User: What is the target, and where is the site?

Expert: It is a crAss001_48 related protein from Enterobacteriaceae, possibly just one domain. The site is a helical surface mixing polar, charged and hydrophobic side chains.

User: The target sequence is: MQSDLPPHQLRVLEELTQLSEKLEKLNDFINGGNCIFNGLNPEEQKRLRDQAHFMGEYQTVLAQRVAAF

The starting antibody Fv is: VH: EVQLVESGGGLVQPGGSLRLSCAASGFVFLGYQMHWVRQAPGKGLEWVSAIYNLGRSKYYADSVKGRFTISRDNSKNTLYLQMNSLRAEDTAVYYCARVGKDDNPRSDGFFVWGQGTLVTVSS VL: DIQMTQSPSSLSASVGDRVTITCQASQDISDFLNWYQQKPGKAPKLLIYDATTLQTGVPSRFSGSGSGTDFTFTISSLQPEDIATYYCQQSYVFPWTFGQGTKVEIK

The predicted pose of the binder on its target:
């Protein structure tokens, strides 16, 4: 954790951490050979892949905000 | 000047280990995803691994999963690849690469590449 | 995994010729497609990102088009310095994947 950040900057760090955890779990679901994922129809598989991609972009933007502290 | 410089390549026997380093300069390292990409002699490019900004989210190609570990030290502006249980098919030039443009971090392309470091796995 | 198939594997053309390379993704990747140039003994260089956007400093004779699964890379007038291998690469989902490359030579 960064030292003595103002509350709004701490909220950005917490959001980044939580997003990173959720993205890791989503990618494991998609890429880990999970039978539930493999059994979903192709449209839902695509929506989950889209979700993972945009979560990665959001993670990057949050990290850029942190870098600018 | 934006720069990535790999080091740590060399000759190693099958089953051996190497640790690659990539020194970054000229940009705010924390702000970017970092990846490893390799190229076997005379072959095409193969994505190896990715690590997100804080070093928490890590991803690997199936061919290296369980054997390679990507990491980053944001206080030293350095990316690492620990390679264990090396095999002949791991022989390649290893590039570190930065995702994203200086003014637009949302781009997913590899905008900056190092010059590469050669890893040779041979008896 | 998303496979990226480039065509052709190699080509030979004269200076001034229009060169076209295609790249097909095994699944819809929207516009998350990048093109790289690699000269012998050198690291790859990004030419085009987001399927169609030319990277800063890249000559305007290079262009990209397409979305979804079918993408095209064009050199409008081939120059001697364009001798290289060209790669497409999807950045939509992990594992990120490259095409097998297209070697471009001068006749």
């Amino acid at each position: 954790m960064q030292s003595d950040l103002p509350p709004h900057q701490l909220r950005v760090l917490e959001e980044l951490t939580q997003l990173s955890e959720k993205l890791e779990k989503l990618n494991d679901f998609i890429n880990g050979g999970n039978c539930i994922f493999n059994g979903l129809n192709p449209e839902e598989q695509k929506r989950l892949r889209d979700q993972a991609h945009f979560m990665g972009e959001y993670q990057t933007v949050l990290a850029q905000r942190v870098a600018a502290f | 000047e934006v720069q990535l410089v790999e080091s740590g390549g060399g000759l190693v026997q099958p089953g051996g280990s190497l640790r690659l380093s990539c020194a970054a300069s000229g940009f705010v390292f924390l702000g970017y995803q970092m990846h490893w990409v390799r190229q076997a002699p005379g072959k095409g490019l193969e994505w190896v691994s990715a690590i997100y900004n804080l070093g928490r989210s890590k991803y690997y190609a199936d061919s290296v999963k369980g054997r390679f570990t990507i990491s980053r030290d944001n206080s030293k502006n350095t990316l690492y690849l620990q390679m264990n249980s090396l095999r002949a098919e791991d022989t390649a030039v290893y590039y570190c690469a930065r995702v994203g443009k200086d003014d637009n971090p949302r781009s997913d392309g590899f905008f900056v590449w190092g010059q590469g470091t050669l890893v040779t796995v041979s008896s | 995994d998303i496979q990226m198939t480039q065509s052709p594997s190699s080509l030979s053309a004269s200076v001034g010729d229009r060169v076209t390379i295609t790249c097909q993704a095994s699944q819809d990747i929207s516009d998350f497609l990048n093109w790289y140039q690699q000269k012998p003994g050198k690291a790859p260089k990004l030419l085009i990102y987001d399927a169609t956007t030319l990277q800063t400093g890249v000559p305007s004779r290079f262009s990209g088009s397409g979305s979804g699964t079918d993408f095209t890379f064009t050199i409008s007038s081939l120059q001697p310095e364009d001798i290289a291998t060209y790669y497409c690469q999807q950045s939509y989902v992990f594992p990120w994947t490259f095409g097998q490359g297209t070697k471009v030579e001068i006749k």

How should I read the results?

Expert: Every structure and change in binding is computed, not measured. Numbering runs sequentially along each chain, and antibody residues are marked heavy or light. Each trial is compared with the working design, the best so far, whose starting pose is uncertain.

User: If we introduce G to D at heavy position 31, in CDR-H1, should we expect improvement?

Expert: No, expect a decline. Neither version has a reliable pose, so contacts cannot explain it.

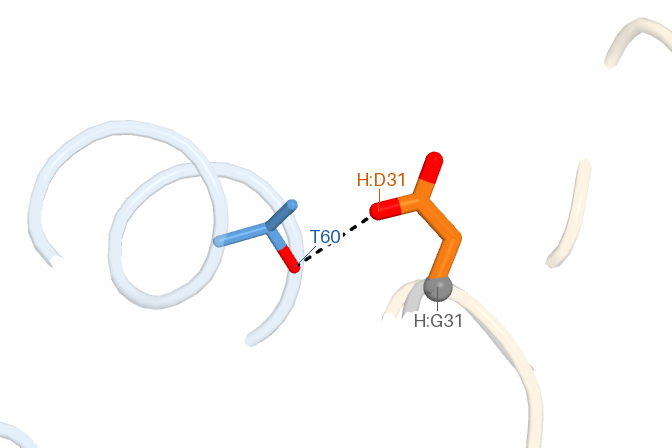
Heavy G to D at 31, overlaid near target T60, with the old side chain gray, the new orange and the target blue. The close-ups each come from a single predicted structure, whose polar contacts are dashed; the text counts only contacts that most of the models share.

User: Tell me if Y to I at light position 92, in CDR-L3, compromises binding.

Expert: Yes, predicted binding is compromised. The pose stays unresolved, leaving the cause open.

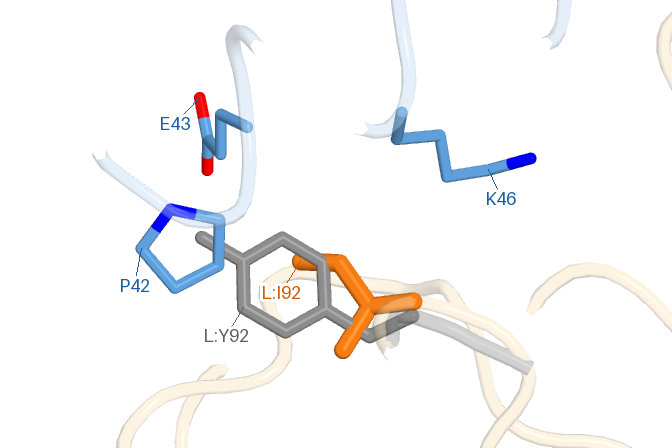
Light Y to I at 92, overlaid near target P42, E43 and K46.

User: Would you keep Y to W at heavy position 59, in CDR-H2?

Expert: Drop it; predicted binding suffers. Tryptophan is bulkier, but there is no dependable pose to show whether that matters.

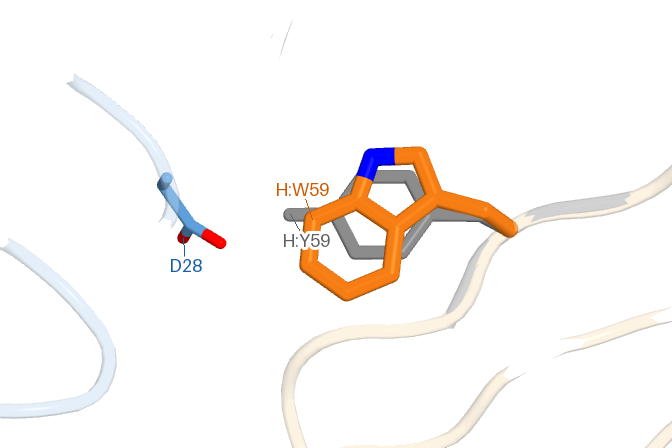
Heavy Y to W at 59, overlaid near target D28.

User: Does F to T at light position 32, in CDR-L1, enhance affinity?

Expert: No, modelled affinity is diminished. An aromatic ring is gone, though its partners are unknown at this stage.

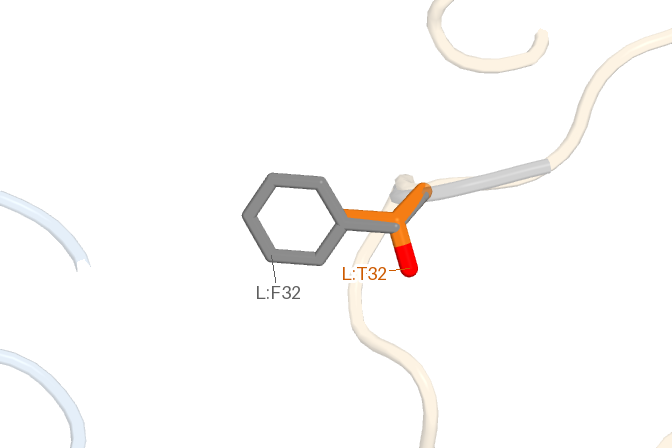
Light F to T at 32, overlaid, with no target residue close enough to draw.

User: Should we expect improvement from Y to N at light position 92?

Expert: No, expect a decline, again without a clear pose. Both replacements suggest that the tyrosine is useful.

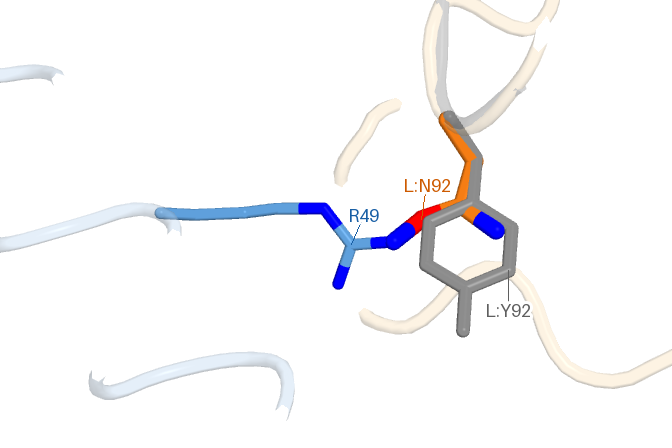
Light Y to N at 92, overlaid near target R49.

User: Does D to N at heavy position 108, in CDR-H3, compromise binding?

Expert: It doesn't; it strengthens predicted binding and joins the working design. A pose emerges, with heavy N108 grazing target H53 and E57. Removing a negative charge probably relieves repulsion from that glutamate.

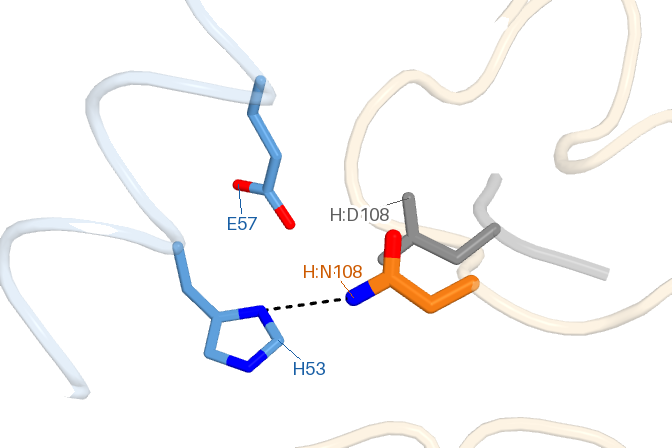
Heavy D to N at 108, with target H53 and E57.

User: Heavy Y52, in CDR-H2, rests against target L23 and Q59. Keep or drop Y to F at position 52?

Expert: Drop it; predicted binding suffers badly, and the pose becomes uncertain. Only a hydroxyl is removed, so a polar tip may matter here, although no hydrogen bond from it is seen.

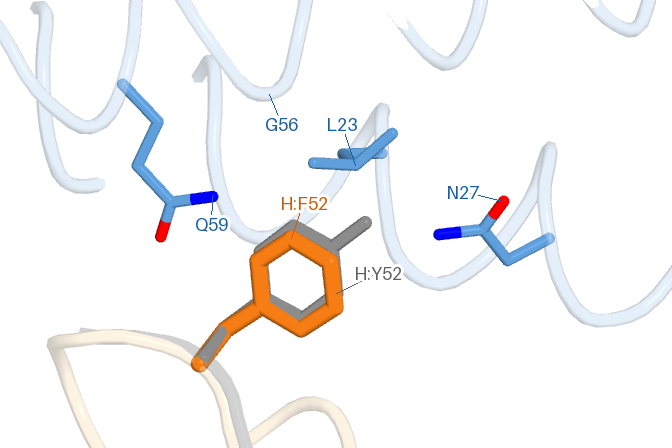
Heavy Y to F at 52, overlaid near target L23, N27, G56 and Q59.

User: Heavy R56, in CDR-H2, touches target E21 and forms a salt bridge with E24. Does R to I at position 56 enhance affinity?

Expert: Yes, predicted affinity is enhanced, and the mutation stays. Isoleucine lies against target T17, S20 and E21. Heavy S57 gains a hydrogen bond to the target S20 backbone, and heavy N108 gains one to target E57. A compact side chain may seat the loop better, outweighing the lost salt bridge.

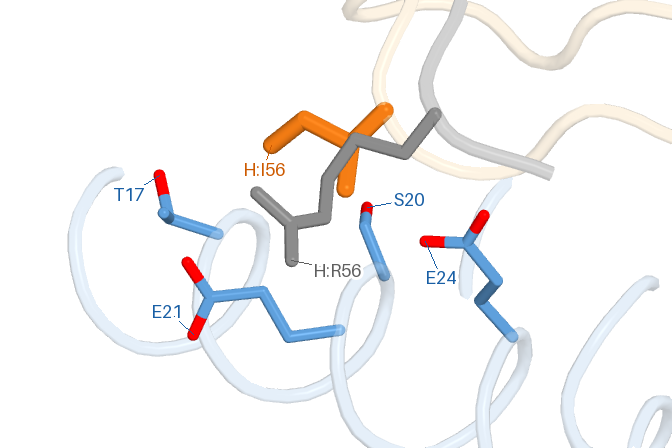
Heavy R to I at 56, with target T17, S20, E21 and E24.

User: Light Y92 now hydrogen-bonds to target K46 and D50, lies against R49, D50 and H53, and bonds to H53 through its backbone. If we introduce Y to N at position 92 here, should we expect improvement?

Expert: No, expect a steep decline. Asparagine only brushes target R49, D50 and H53. Light S30 picks up a hydrogen bond to target K46, but heavy I56 loses target T17 and E21. Tyrosine probably supplies a combination of reach, surface and polarity that neither asparagine nor isoleucine matches.

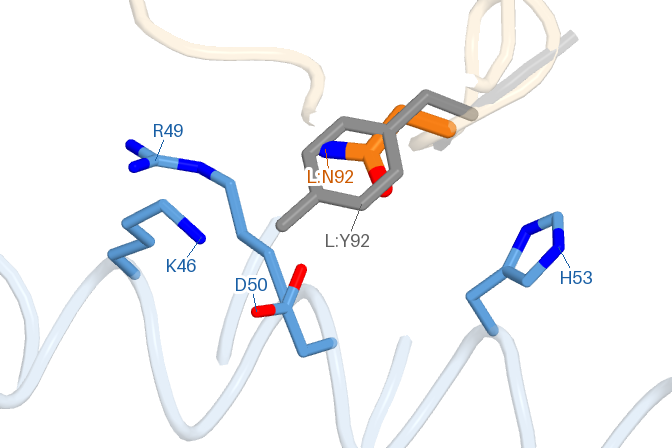
Light Y to N at 92, with target K46, R49, D50 and H53.

User: Heavy S57 hydrogen-bonds to the target S20 backbone. Tell me if S to N at position 57 compromises binding.

Expert: It doesn't; predicted binding strengthens, and the working design takes it. Asparagine keeps that bond, adds others to target E24 and Q59, and touches L23. Its amide both donates and accepts hydrogen bonds, which likely lets it bridge the helices. Elsewhere, heavy V28 gains target A67, while heavy I56 loses target T17 and E21, and light F94 loses a backbone bond to target N31.

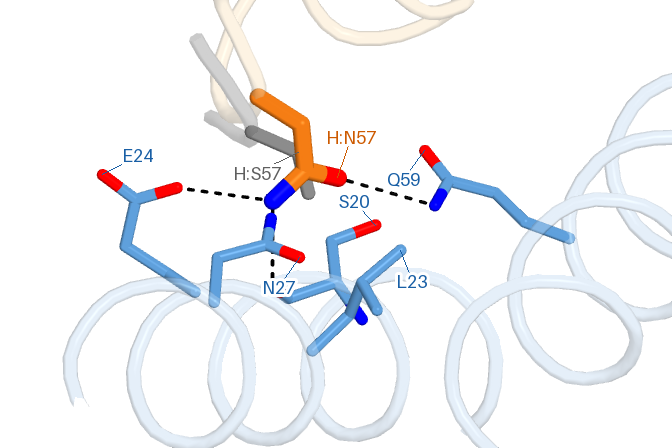
Heavy S to N at 57, with target S20, L23, E24, N27 and Q59.

User: Light S91, in CDR-L3, just grazes target H53. Would you keep S to N at position 91?

Expert: Either way; predicted binding hardly shifts, so serine stays. Light N91 makes a backbone hydrogen bond to target H53, while light Y92 loses one to the target D50 backbone. The two may cancel.

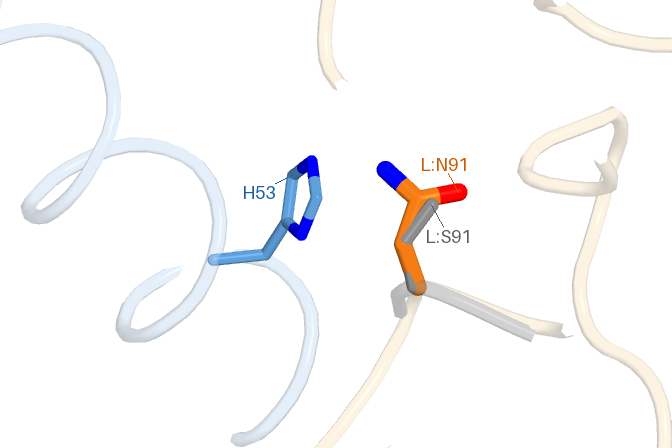
Light S to N at 91, with target H53.

User: Heavy Y59 leans on target N27 and hydrogen-bonds to it. Does Y to L at position 59 enhance affinity?

Expert: No, computed affinity is diminished. Leucine only skims target N27 and N31, and contacts shift elsewhere, including heavy R106 losing target V61. Since tryptophan also fares worse, tyrosine's well-placed hydroxyl probably matters more than hydrophobic bulk.

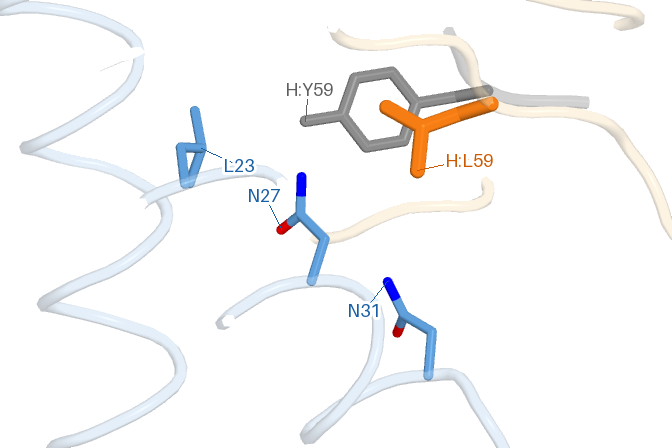
Heavy Y to L at 59, with target L23, N27 and N31.

User: Heavy N57 links target S20, L23, E24 and Q59. Should we expect improvement from N to Y at position 57?

Expert: No, expect a sharp decline, with no trustworthy pose left. The ring is probably too large for a spot that accommodates serine and asparagine.

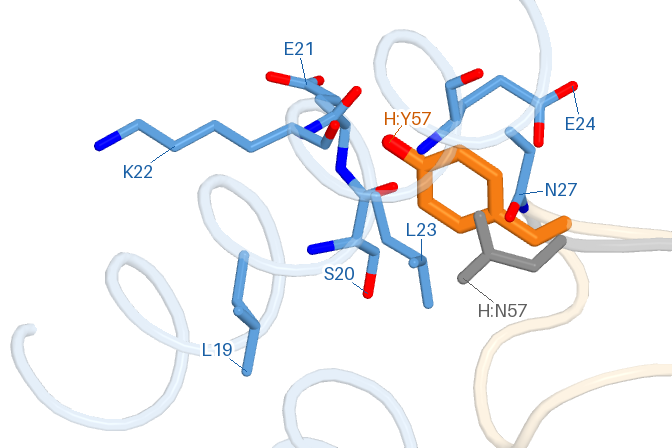
Heavy N to Y at 57, overlaid near target S20, L23, E24 and N27.

User: Heavy Y32, in CDR-H1, makes only a glancing contact with target Q64. Does Y to I at position 32 compromise binding?

Expert: Yes, in the prediction it does. Isoleucine makes no lasting target contact. Heavy V28 loses target A67, heavy L54 loses target T17, and CDR-H3 contacts rearrange around target V61 and Q64. The tyrosine may help by bracing the neighbouring loops.

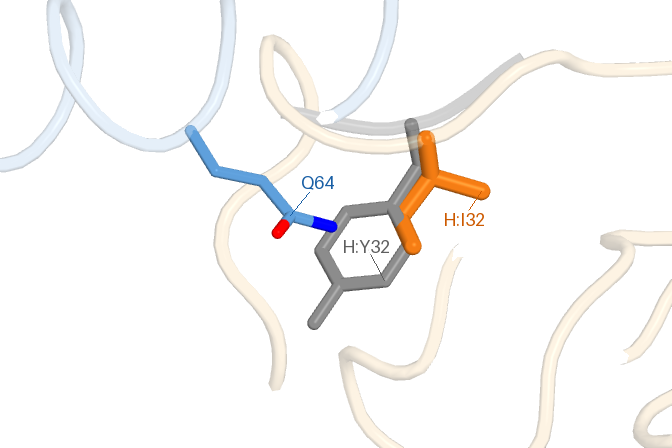
Heavy Y to I at 32, with target Q64.

User: Heavy G31 now has a backbone hydrogen bond to target Q64. Keep or drop G to L at position 31?

Expert: Drop it; predicted binding suffers greatly. Leucine presses on target Q64 without that bond, and heavy V28, L30 and L54 lose target A67, V66 and T17, respectively. The added side chain likely props the loop away from the helix.

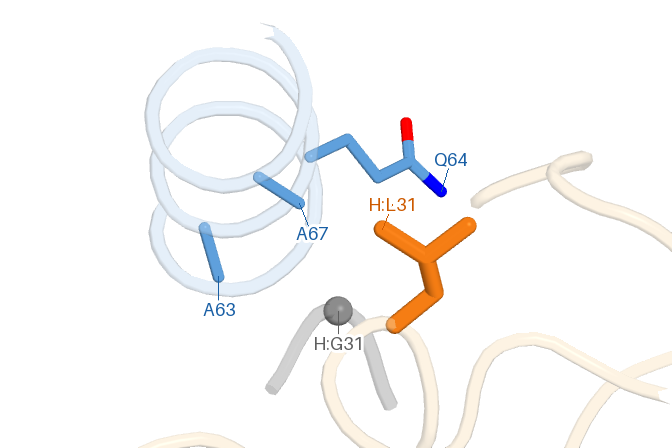
Heavy G to L at 31, with target A63, Q64 and A67.

User: Does G to H at heavy position 31, the same glycine, enhance affinity?

Expert: No, predicted affinity is diminished, though less than with leucine. Histidine touches target Q64 and preserves the backbone bond. New contacts appear, including a hydrogen bond from heavy N53 to target T60, yet the same three packing contacts vanish. With aspartate also worse, glycine's smallness or flexibility seems important.

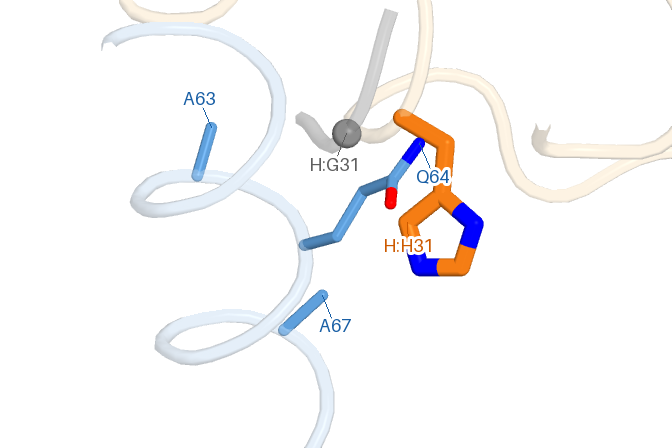
Heavy G to H at 31, with target A63, Q64 and A67.

User: Heavy Y52 now sits against target G56 and Q59. If we introduce Y to Q at position 52, should we expect improvement?

Expert: Yes, improvement is expected, and the mutation is kept. Glutamine retains only the contact with target Q59, so contacts alone don't explain the gain. Given phenylalanine's result, the position may need a polar end more than a ring.

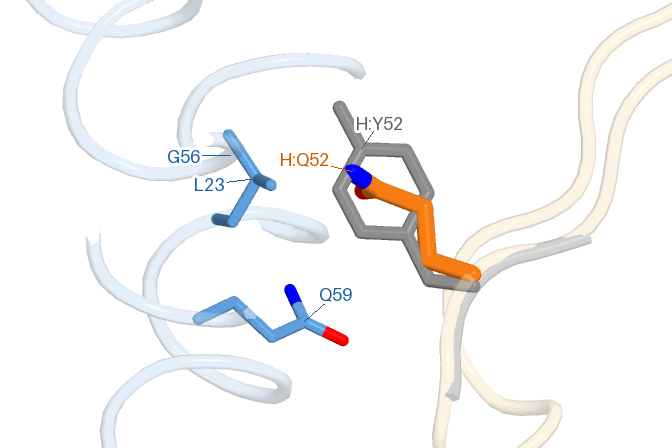
Heavy Y to Q at 52, with target L23, G56 and Q59.

User: Which design is best overall?

Expert: The one with four heavy mutations: Y to Q at position 52, R to I at 56, S to N at 57 and D to N at 108. It has a confidently modelled interface and is predicted to bind far better than the start.

Its sequence is: VH: EVQLVESGGGLVQPGGSLRLSCAASGFVFLGYQMHWVRQAPGKGLEWVSAIQNLGINKYYADSVKGRFTISRDNSKNTLYLQMNSLRAEDTAVYYCARVGKDDNPRSNGFFVWGQGTLVTVSS VL: DIQMTQSPSSLSASVGDRVTITCQASQDISDFLNWYQQKPGKAPKLLIYDATTLQTGVPSRFSGSGSGTDFTFTISSLQPEDIATYYCQQSYVFPWTFGQGTKVEIK

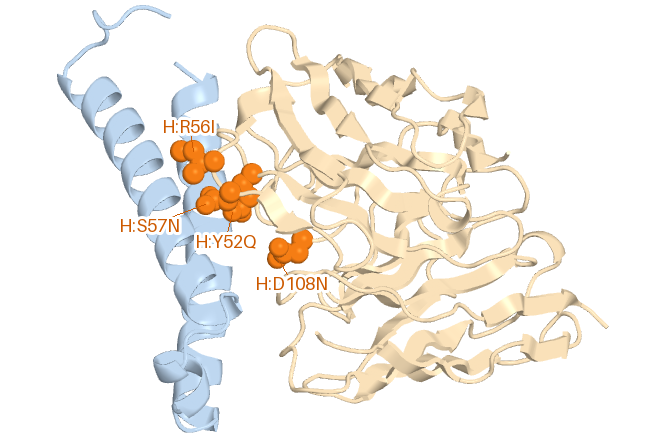
The final complex, with the target pale blue, the binder pale orange and the changed side chains as orange spheres.

User: What does this target want from a binder?

Expert: The predictions favor modest polar side chains in CDR-H2: heavy N57 bonding to target S20, E24 and Q59, and heavy Q52 against target Q59. Beside them, they favor compact, nonpolar heavy I56 on target S20. Near target E57, neutral heavy N108 is preferred, alongside a salt bridge from heavy R106.

They also favor keeping tyrosine at heavy 59 for target N27, at light 92 for target K46, R49, D50 and H53, and at heavy 32, probably for support. Light F32 covers target H53 and F54. Heavy G31 appears to let heavy V28 and L30 reach target A67 and V66, though those two heavy positions are untested.

They argue against a side chain at heavy 31, a large ring at heavy 57, a wholly nonpolar ring at heavy 52, a negative charge at heavy 108, and smaller replacements for light F32 or those three tyrosines.